Interviewer: Which surface of the streptococcal acyl-CoA N-acyltransferase does this 71-residue minibinder cover?

The target sequence is: MTNDNVLIEEARAEDAEAIINLMNQVAQETSFISEVEVFKKASLEQLQFLLASQTESVLELCLVVKVNQKLIGLLNISNSQLEETAHIGDLFIIVSEAYQGYGLGQDLIELALDWIREMGLLKKIELQVQVRNQKAIHIYEKFGFRIEGKRKLAVKTKDGEFQDVYLMGKILED

The starting binder is: MKRRKRIGIVTVPADLDIDDDDEEALIENAKAKVFDEDGNEIEDESTERLLRILFRIFRRFRRPRKRERRQ

Folding the sequences together gives this model.
């Protein structure tokens, strides 16, 4: 007899391969996924190192959602760790298609913002989102993100088309 | 500075026949645990948001088969 489990936890180095697989799966399901941060650095060893360092950070966070040990969602906040920009977190979210449309991405943002408020160190969260992804933009605006700029021809999709990307930011006050 | 981490799990026995829409029945029959950074179980109500999110995800896990077949 096997119980059903849902787990939210910080990612560890041993999650790196599953995270790469999730990102590849989601990229095949949609053209809207941002490839900027994690995919650009996606050697297994580099991701393992990143995850291990994030578990010790007061500025960075990586949350994973597992359903019966299967990774179905991820939220990552990364940080430059440069004095001039260490007050800024960079947000990245992916959710498996089977679980999209049910508010999981919004749930993860709420958890991350709670953690950020408890730490009290970051002043700003930034993200990038393709201009054509109006649903994601609407969600981010509900959480207080505002468009700060547009990067033209920022990504080339698998079909060879170029897409613009919005830069969005949320000022953290309190 | 002390880093706060909240990790949570919801477990439901596989043989329970509970209406997926009945959140209170799920809460009463599920085992939900939240842990601190050191692995100690937390009973602090400040973790309520995590538990509610875990239950929402659990309900979606039990429901996706109905929704997928309609499409």
């Amino acid at each position: 007899m096997t119980n059903d489990n849902v787990l939210i936890e910080e990612a560890r180095a041993e999650d790196a391969e599953a995270i790469i697989n999730l990102m590849n799966q989601v990229a095949q399901e949609t053209s809207f996924i941002s490839e900027v941060e994690v995919f650009k650095k996606a050697s297994l060893e580099q991701l393992q190192f990143l995850l291990a360092s994030q578990t010790e950070s007061v500025l960075e966070l990586c949350l994973v959602v597992k359903v019966n040990q299967k990774l179905i969602g991820l939220l990552n906040i990364s940080n430059s760790q440069l004095e001039e920009t260490a007050h800024i977190g960079d947000l990245f979210i992916i959710v498996s298609e089977a679980y999209q449309g049910y508010g999981l991405g919004q749930d993860l943002i709420e958890l991350a913002l709670d953690w950020i408020r408890e730490m009290g160190l970051l002043k700003k969260i930034e993200l990038q989102v393709q201009v054509r992804n109006q649903k994601a933009i609407h969600i981010y605006e509900k959480f207080g993100f505002r468009i700060e700029g547009k990067r033209k021809l920022a990504v080339k999709t698998k079909d060879g088309e170029f897409q613009d990307v919005y830069l969005m930011g949320k000022i953290l006050e309190d | 500075m002390k880093r706060r981490k909240r990790i949570g799990i919801v477990t439901v026995p596989a043989d329970l026949d509970i209406d997926d829409d009945d959140e209170e029945a799920l809460i009463e029959n599920a085992k939900a645990k939240v842990f601190d950074e050191d692995g100690n179980e937390i009973e602090d109500e400040s973790t309520e948001r995590l538990l509610r999110i875990l239950f929402r995800i659990f309900r979606r896990f039990r429901r996706p088969r109905k929704r997928e077949r309609r499409q």

Designer: The site takes in the target's N-terminal strand and the neighbouring helices and loops, where hydrophobic side chains lie among many acidic ones. All structures and binding outcomes here are predicted by computation, and none is measured.

Interviewer: Each round modifies the best design so far, the parent. What comes of I53→W/I57→R, in the binder's second helix?

Designer: Predicted affinity is lower, so the starting design remains the parent. Neither version has a reliable placement on the target, so contacts cannot explain the result.

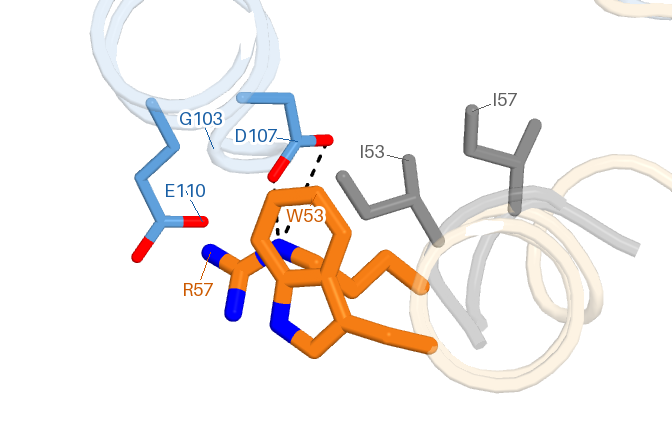
I53→W/I57→R near target G103, D107 and E110, with the old binder laid onto the new pose, old side chains in gray, new ones in orange and target residues in blue. In every panel, a dashed line is a polar contact in that particular model; the description keeps to bonds found in a majority of the models.

Interviewer: And L54→G, in the same helix?

Designer: It is expected to enhance affinity and is carried forward. The binder now adopts a credible pose, although G54 makes no consistent target contact. Perhaps the leucine's bulk obstructs that arrangement.

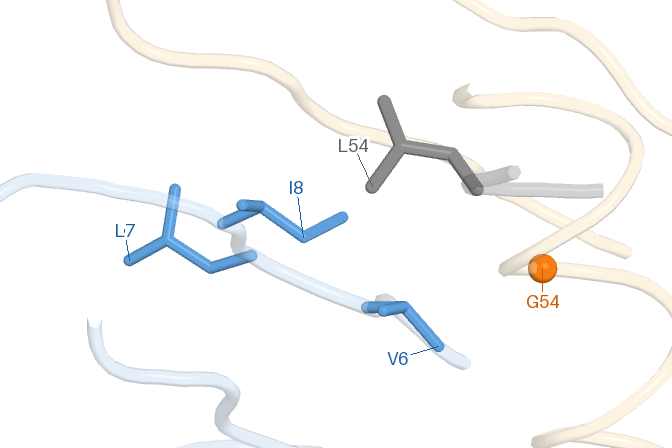
L54→G, with target V6, L7 and I8.

Interviewer: What does R49→F do, earlier in that helix?

Designer: It is predicted to destabilize the complex and is dropped. R49 forms salt bridges with target E110 and D114 and rests against L111. Phenylalanine cannot pair with those acids, which may be why the variant's placement becomes uncertain.

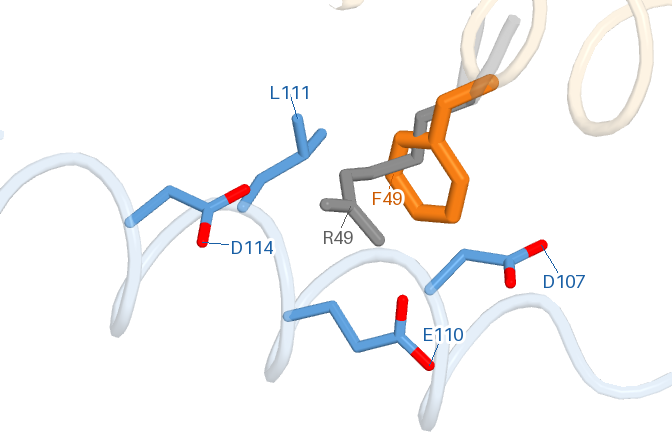
R49→F, with target D107, E110, L111 and D114.

Interviewer: How about P13→K, in the binder's first strand?

Designer: That is expected to be a much weaker binder, so proline stays. P13 only grazes target T2 and N3, and the variant has no dependable pose. Such light contacts explain little, though proline's rigidity may help shape the strand's end.

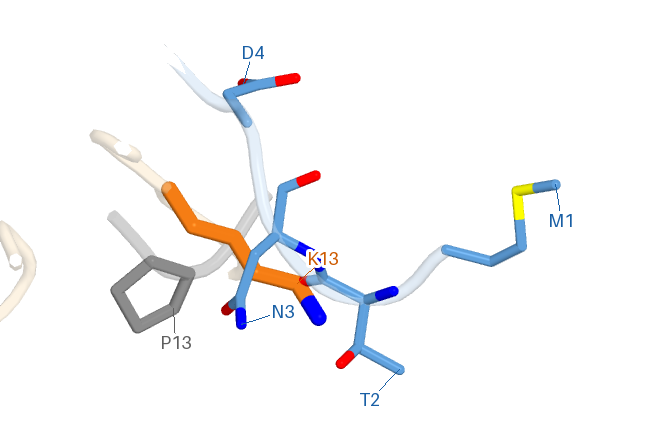
P13→K laid onto the earlier design's pose, with target M1, T2, N3 and D4.

Interviewer: What happens with I7→R/G8→A, on the same strand?

Designer: Predicted affinity is much higher, and this becomes the parent. I7 touches target E9, whereas R7 lies against both L7 and E9, bringing positive charge near an acid. Binder A8 keeps glycine's backbone hydrogen bond to target I8 and adds packing against W115. Elsewhere, binder R3 trades target T55 for L61 and M119. The substitutions arrive together, so this round cannot divide the credit.

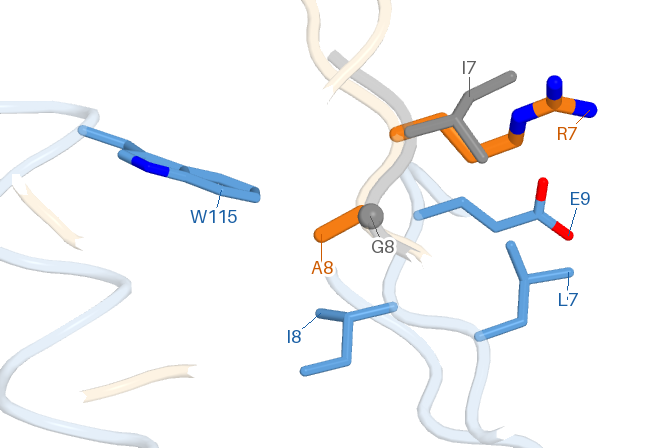
I7→R/G8→A, with target L7, I8, E9 and W115.

Interviewer: And F55→Y, in the second helix?

Designer: Predicted affinity is essentially unchanged, and the parent stands. Neither ring steadily engages the target, so the added hydroxyl has no evident partner there.

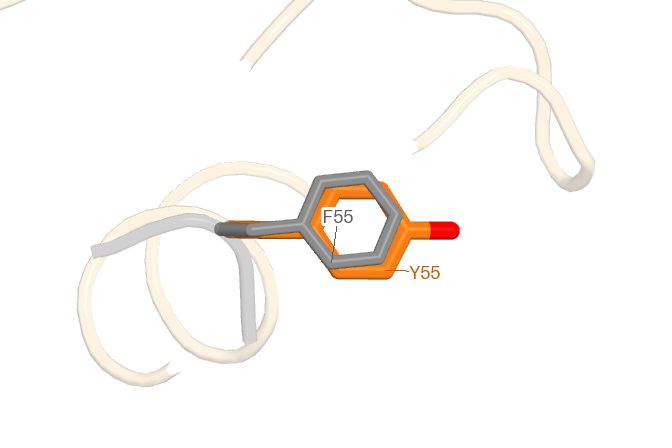
F55→Y, with no target residue close enough to draw.

Interviewer: How does the strand respond to R7→N?

Designer: The substitution is expected to reduce affinity sharply, so arginine stays. The shorter, neutral asparagine still meets target E9 but loses L7, while binder R3 leaves target V58, L61 and M119. Arginine's reach and charge may help position this whole segment.

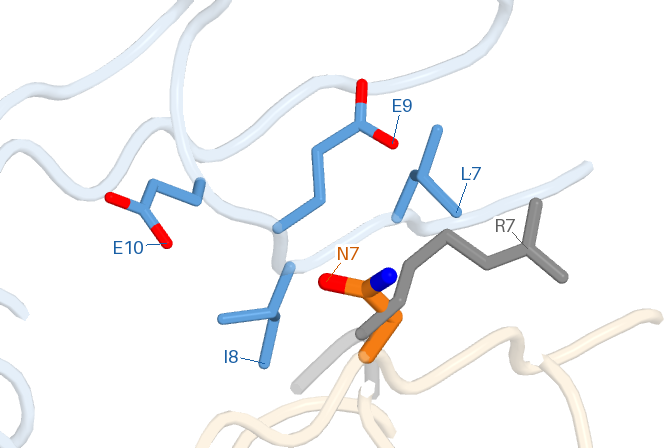
R7→N, with target L7, I8, E9 and E10.

Interviewer: What about R3→K, in the binder's opening loop?

Designer: It is far inferior by the score and is set aside. Both residues form a salt bridge with target E10 and a hydrogen bond to the E60 backbone. Lysine finds other contacts, including the target's Q54 and S57 backbones, but gives up V58, L61, I116 and M119. Charge alone seems insufficient, and arginine's flat guanidinium group may fit this hydrophobic patch better.

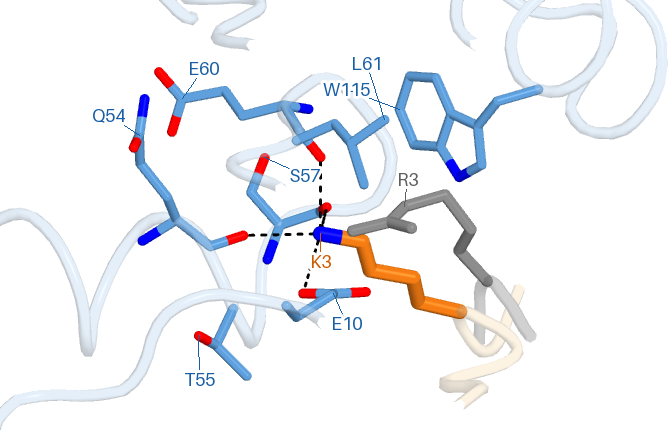
R3→K, with target E10, Q54, S57, E60, L61 and W115.

Interviewer: And F61→Y, in the second helix?

Designer: It is predicted to stabilize the complex and joins the parent. The ring still sits against target D4, V67 and Y99, and tyrosine adds a hydrogen bond to N68. Binder R60 also gains one to the backbone of target A98. The benefit plausibly comes from adding polar contacts while preserving the packing.

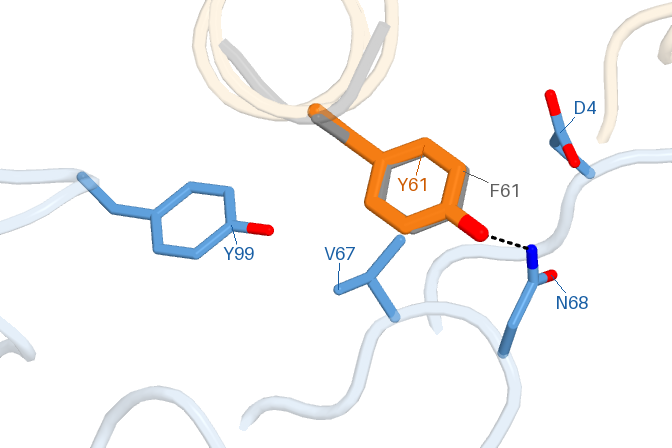
F61→Y, with target D4, V67, N68 and Y99.

Interviewer: What follows from changing loop and helix together, with R3→K/I57→T?

Designer: Predicted affinity is far lower, and neither is kept. K3 again loses target L61 and M119, while T57 lacks isoleucine's contacts with target I72 and L104. The earlier lysine result suggests that it contributes, but this pair cannot reveal threonine's share.

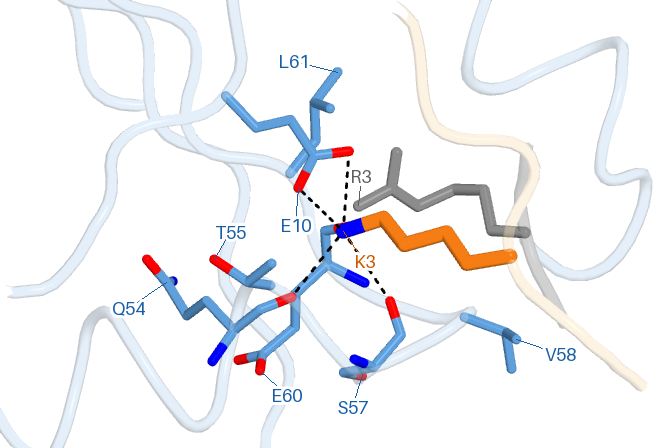
R3→K, with target E10, Q54, S57, V58, E60 and L61.

Interviewer: Then what does I57→T do alone?

Designer: It too is expected to be a much weaker binder, so isoleucine remains. I57 nestles among target V6, V67, I72, Y99 and L104. Here threonine loses V67 and L104 while gaining a hydrogen bond to target Y102. That bond apparently cannot compensate for a smaller, more polar side chain in a hydrophobic pocket.

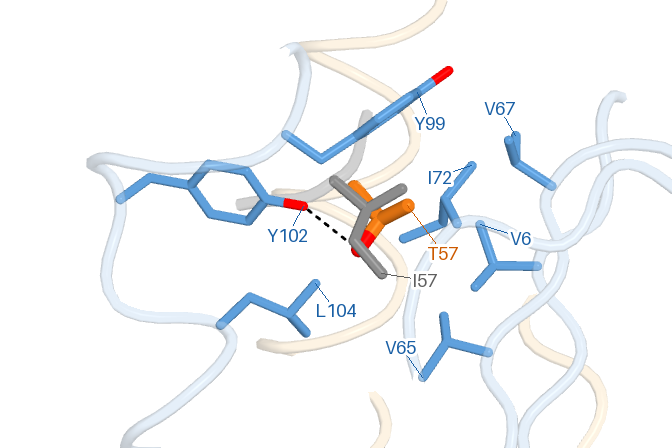
I57→T, with target V6, V67, I72, Y99, Y102 and L104.

Interviewer: How do the loop substitutions R4→L/A14→S fare?

Designer: They are about level by the score, leaving the parent in place. Either residue at binder position 4 only brushes target E118. S14 keeps alanine's backbone pairing with target T2 and adds hydrogen bonds to T2, N3 and D4. These may merely replace bonds to water, or the two substitutions may offset each other.

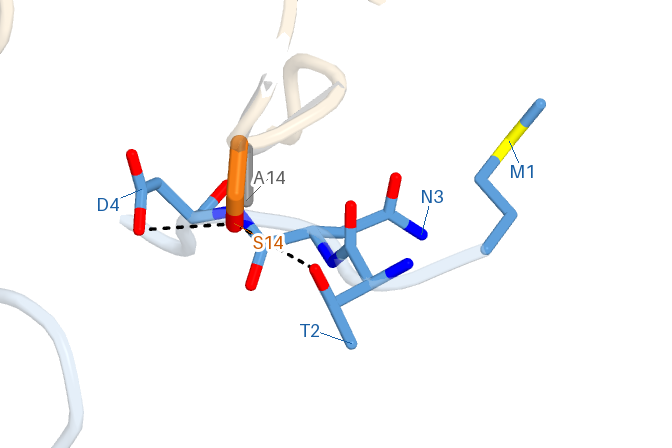
A14→S, with target M1, T2, N3 and D4.

Interviewer: What about Y61→L, in the helix?

Designer: It is predicted to destabilize the complex greatly and is discarded. Leucine retains target D4 and V67 but loses both the Y99 packing and the N68 hydrogen bond. Binder R6 and A8 also lose their packing with target W115. Hydrophobicity alone seems a poor substitute for the ring and its hydroxyl.

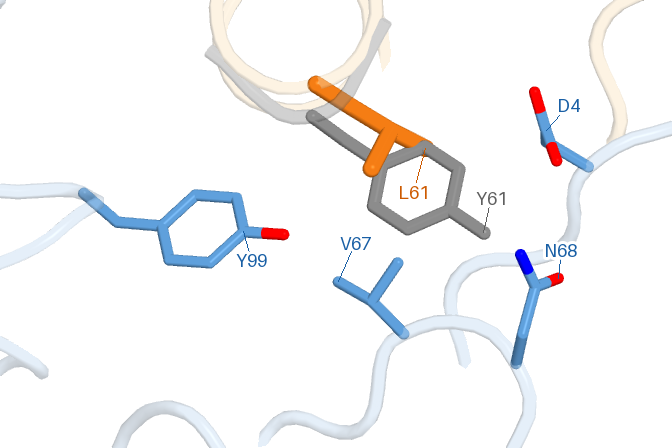
Y61→L, with target D4, V67, N68 and Y99.

Interviewer: And R4→W, in the opening loop?

Designer: Predicted affinity is much lower, so R4 stays. Where arginine skims target E118, tryptophan settles against L61, L63 and W115. However, neighbouring binder R3 loses target M119 and its bond to the E60 backbone. The new packing may pull the loop out of a more favorable arrangement.

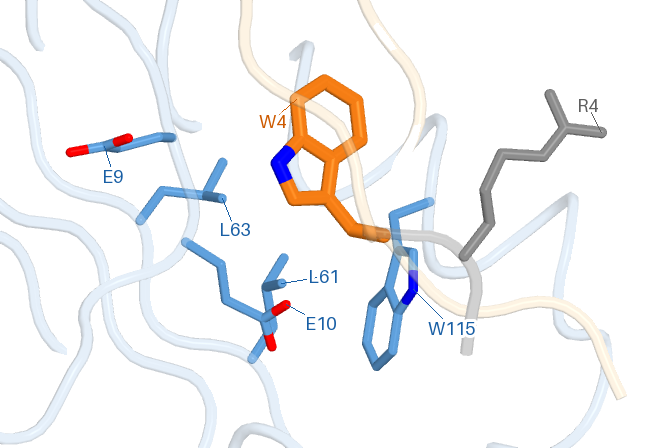
R4→W, with the old binder laid onto the new pose beside target E9, E10, L61, L63 and W115.

Interviewer: What is the result of S46→V/I53→Y, in the second helix and the loop before it?

Designer: The pair is far inferior by the score and is not adopted. In the parent, S46 lightly meets target L111, D114 and W115, while I53 fits against target I8, D107, L108 and L111. The variant cannot be placed reliably. Tyrosine may crowd that site, but neither substitution is tested alone.

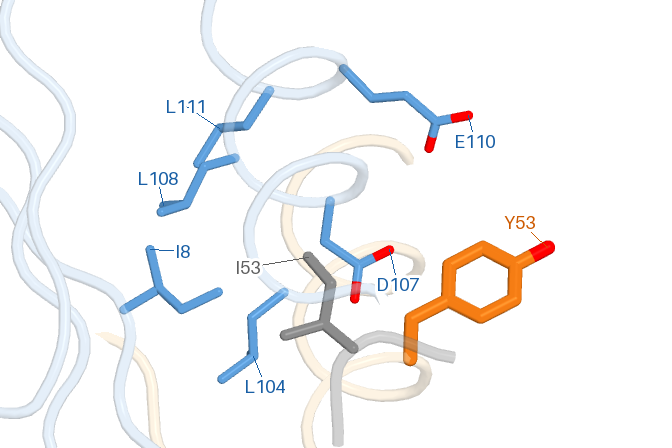
I53→Y, with target I8, L104, D107, L108, E110 and L111.

Interviewer: How does Y61→M compare with the parent?

Designer: It is expected to reduce affinity, so tyrosine is retained. Methionine reaches target D4 and Y99 but loses V67 and the N68 hydrogen bond, and binder I57 slips off target I72. Keeping target Y99 may explain why the penalty is milder than leucine's.

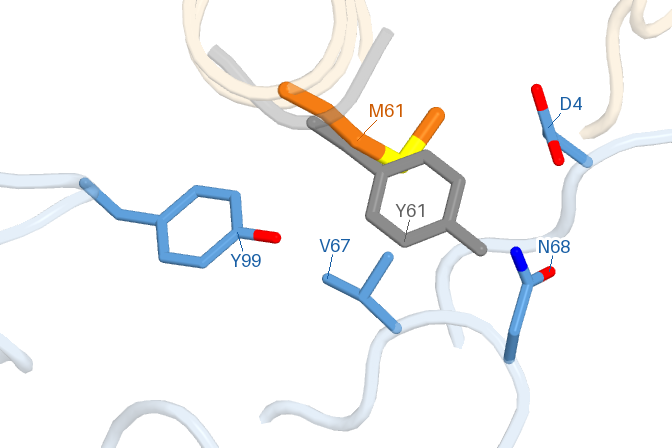
Y61→M, with target D4, V67, N68 and Y99.

Interviewer: And F58→I/R62→M, along the same helix?

Designer: That is expected to be a far weaker binder, and the parent holds. F58 spans target D4, N5 and V6, whereas isoleucine misses N5. M62 touches target D4 and V67 but cannot reproduce arginine's salt bridge to D4. Binder A14 also loses its backbone pairing with target T2. Either substitution, or both, could be responsible.

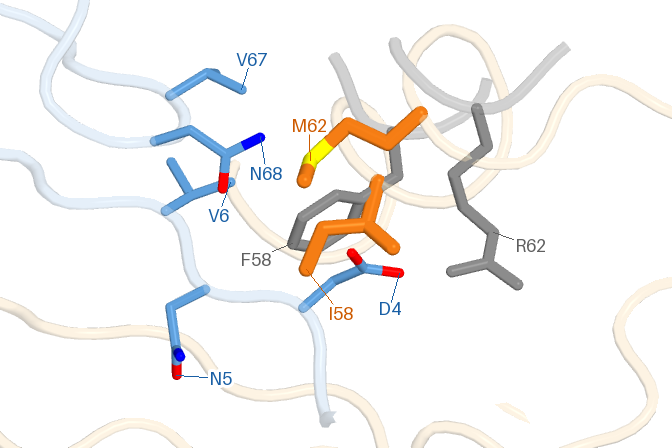
F58→I/R62→M, with target D4, N5, V6, V67 and N68.

Interviewer: Which design comes out best overall?

Designer: The one carrying I7→R/G8→A/L54→G/F61→Y. Its predicted affinity is far higher than the starting design's, and its interface is modelled with confidence.

Its sequence is: MKRRKRRAIVTVPADLDIDDDDEEALIENAKAKVFDEDGNEIEDESTERLLRIGFRIFRRYRRPRKRERRQ

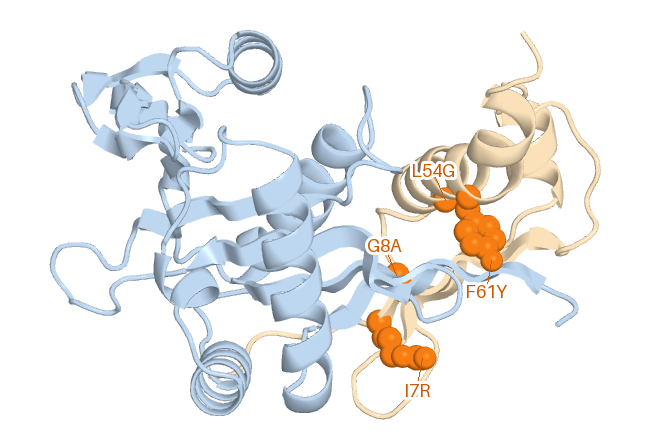
The whole final complex, with the target pale blue, the binder pale orange and side chains that differ from the start as orange spheres.

Interviewer: So what does this target want from a binder?

Designer: The predictions favor a strand paired with the target's N-terminal stretch through the backbones of binder A8, V10, V12 and A14. Along it, they prefer arginine at 7, beside target L7 and E9, and proline at 13. In the preceding loop, arginine at 3 combines a salt bridge to target E10 with hydrophobic packing.

On the binder's helix, they favor isoleucines at 53 and 57 for the hydrophobic surface, phenylalanine at 58 and glycine over leucine at 54, though 53 and 58 are only varied in paired substitutions. Tyrosine at 61 supplies both a ring and a hydrogen bond. Around these, binder R49, R52, R56 and R62 pair with the target's acids.

The predictions discourage lysine at binder position 3, tryptophan at 4, phenylalanine at 49, a small polar residue at 57 and loss of the ring at 61. New contacts appear most useful when the existing ones survive.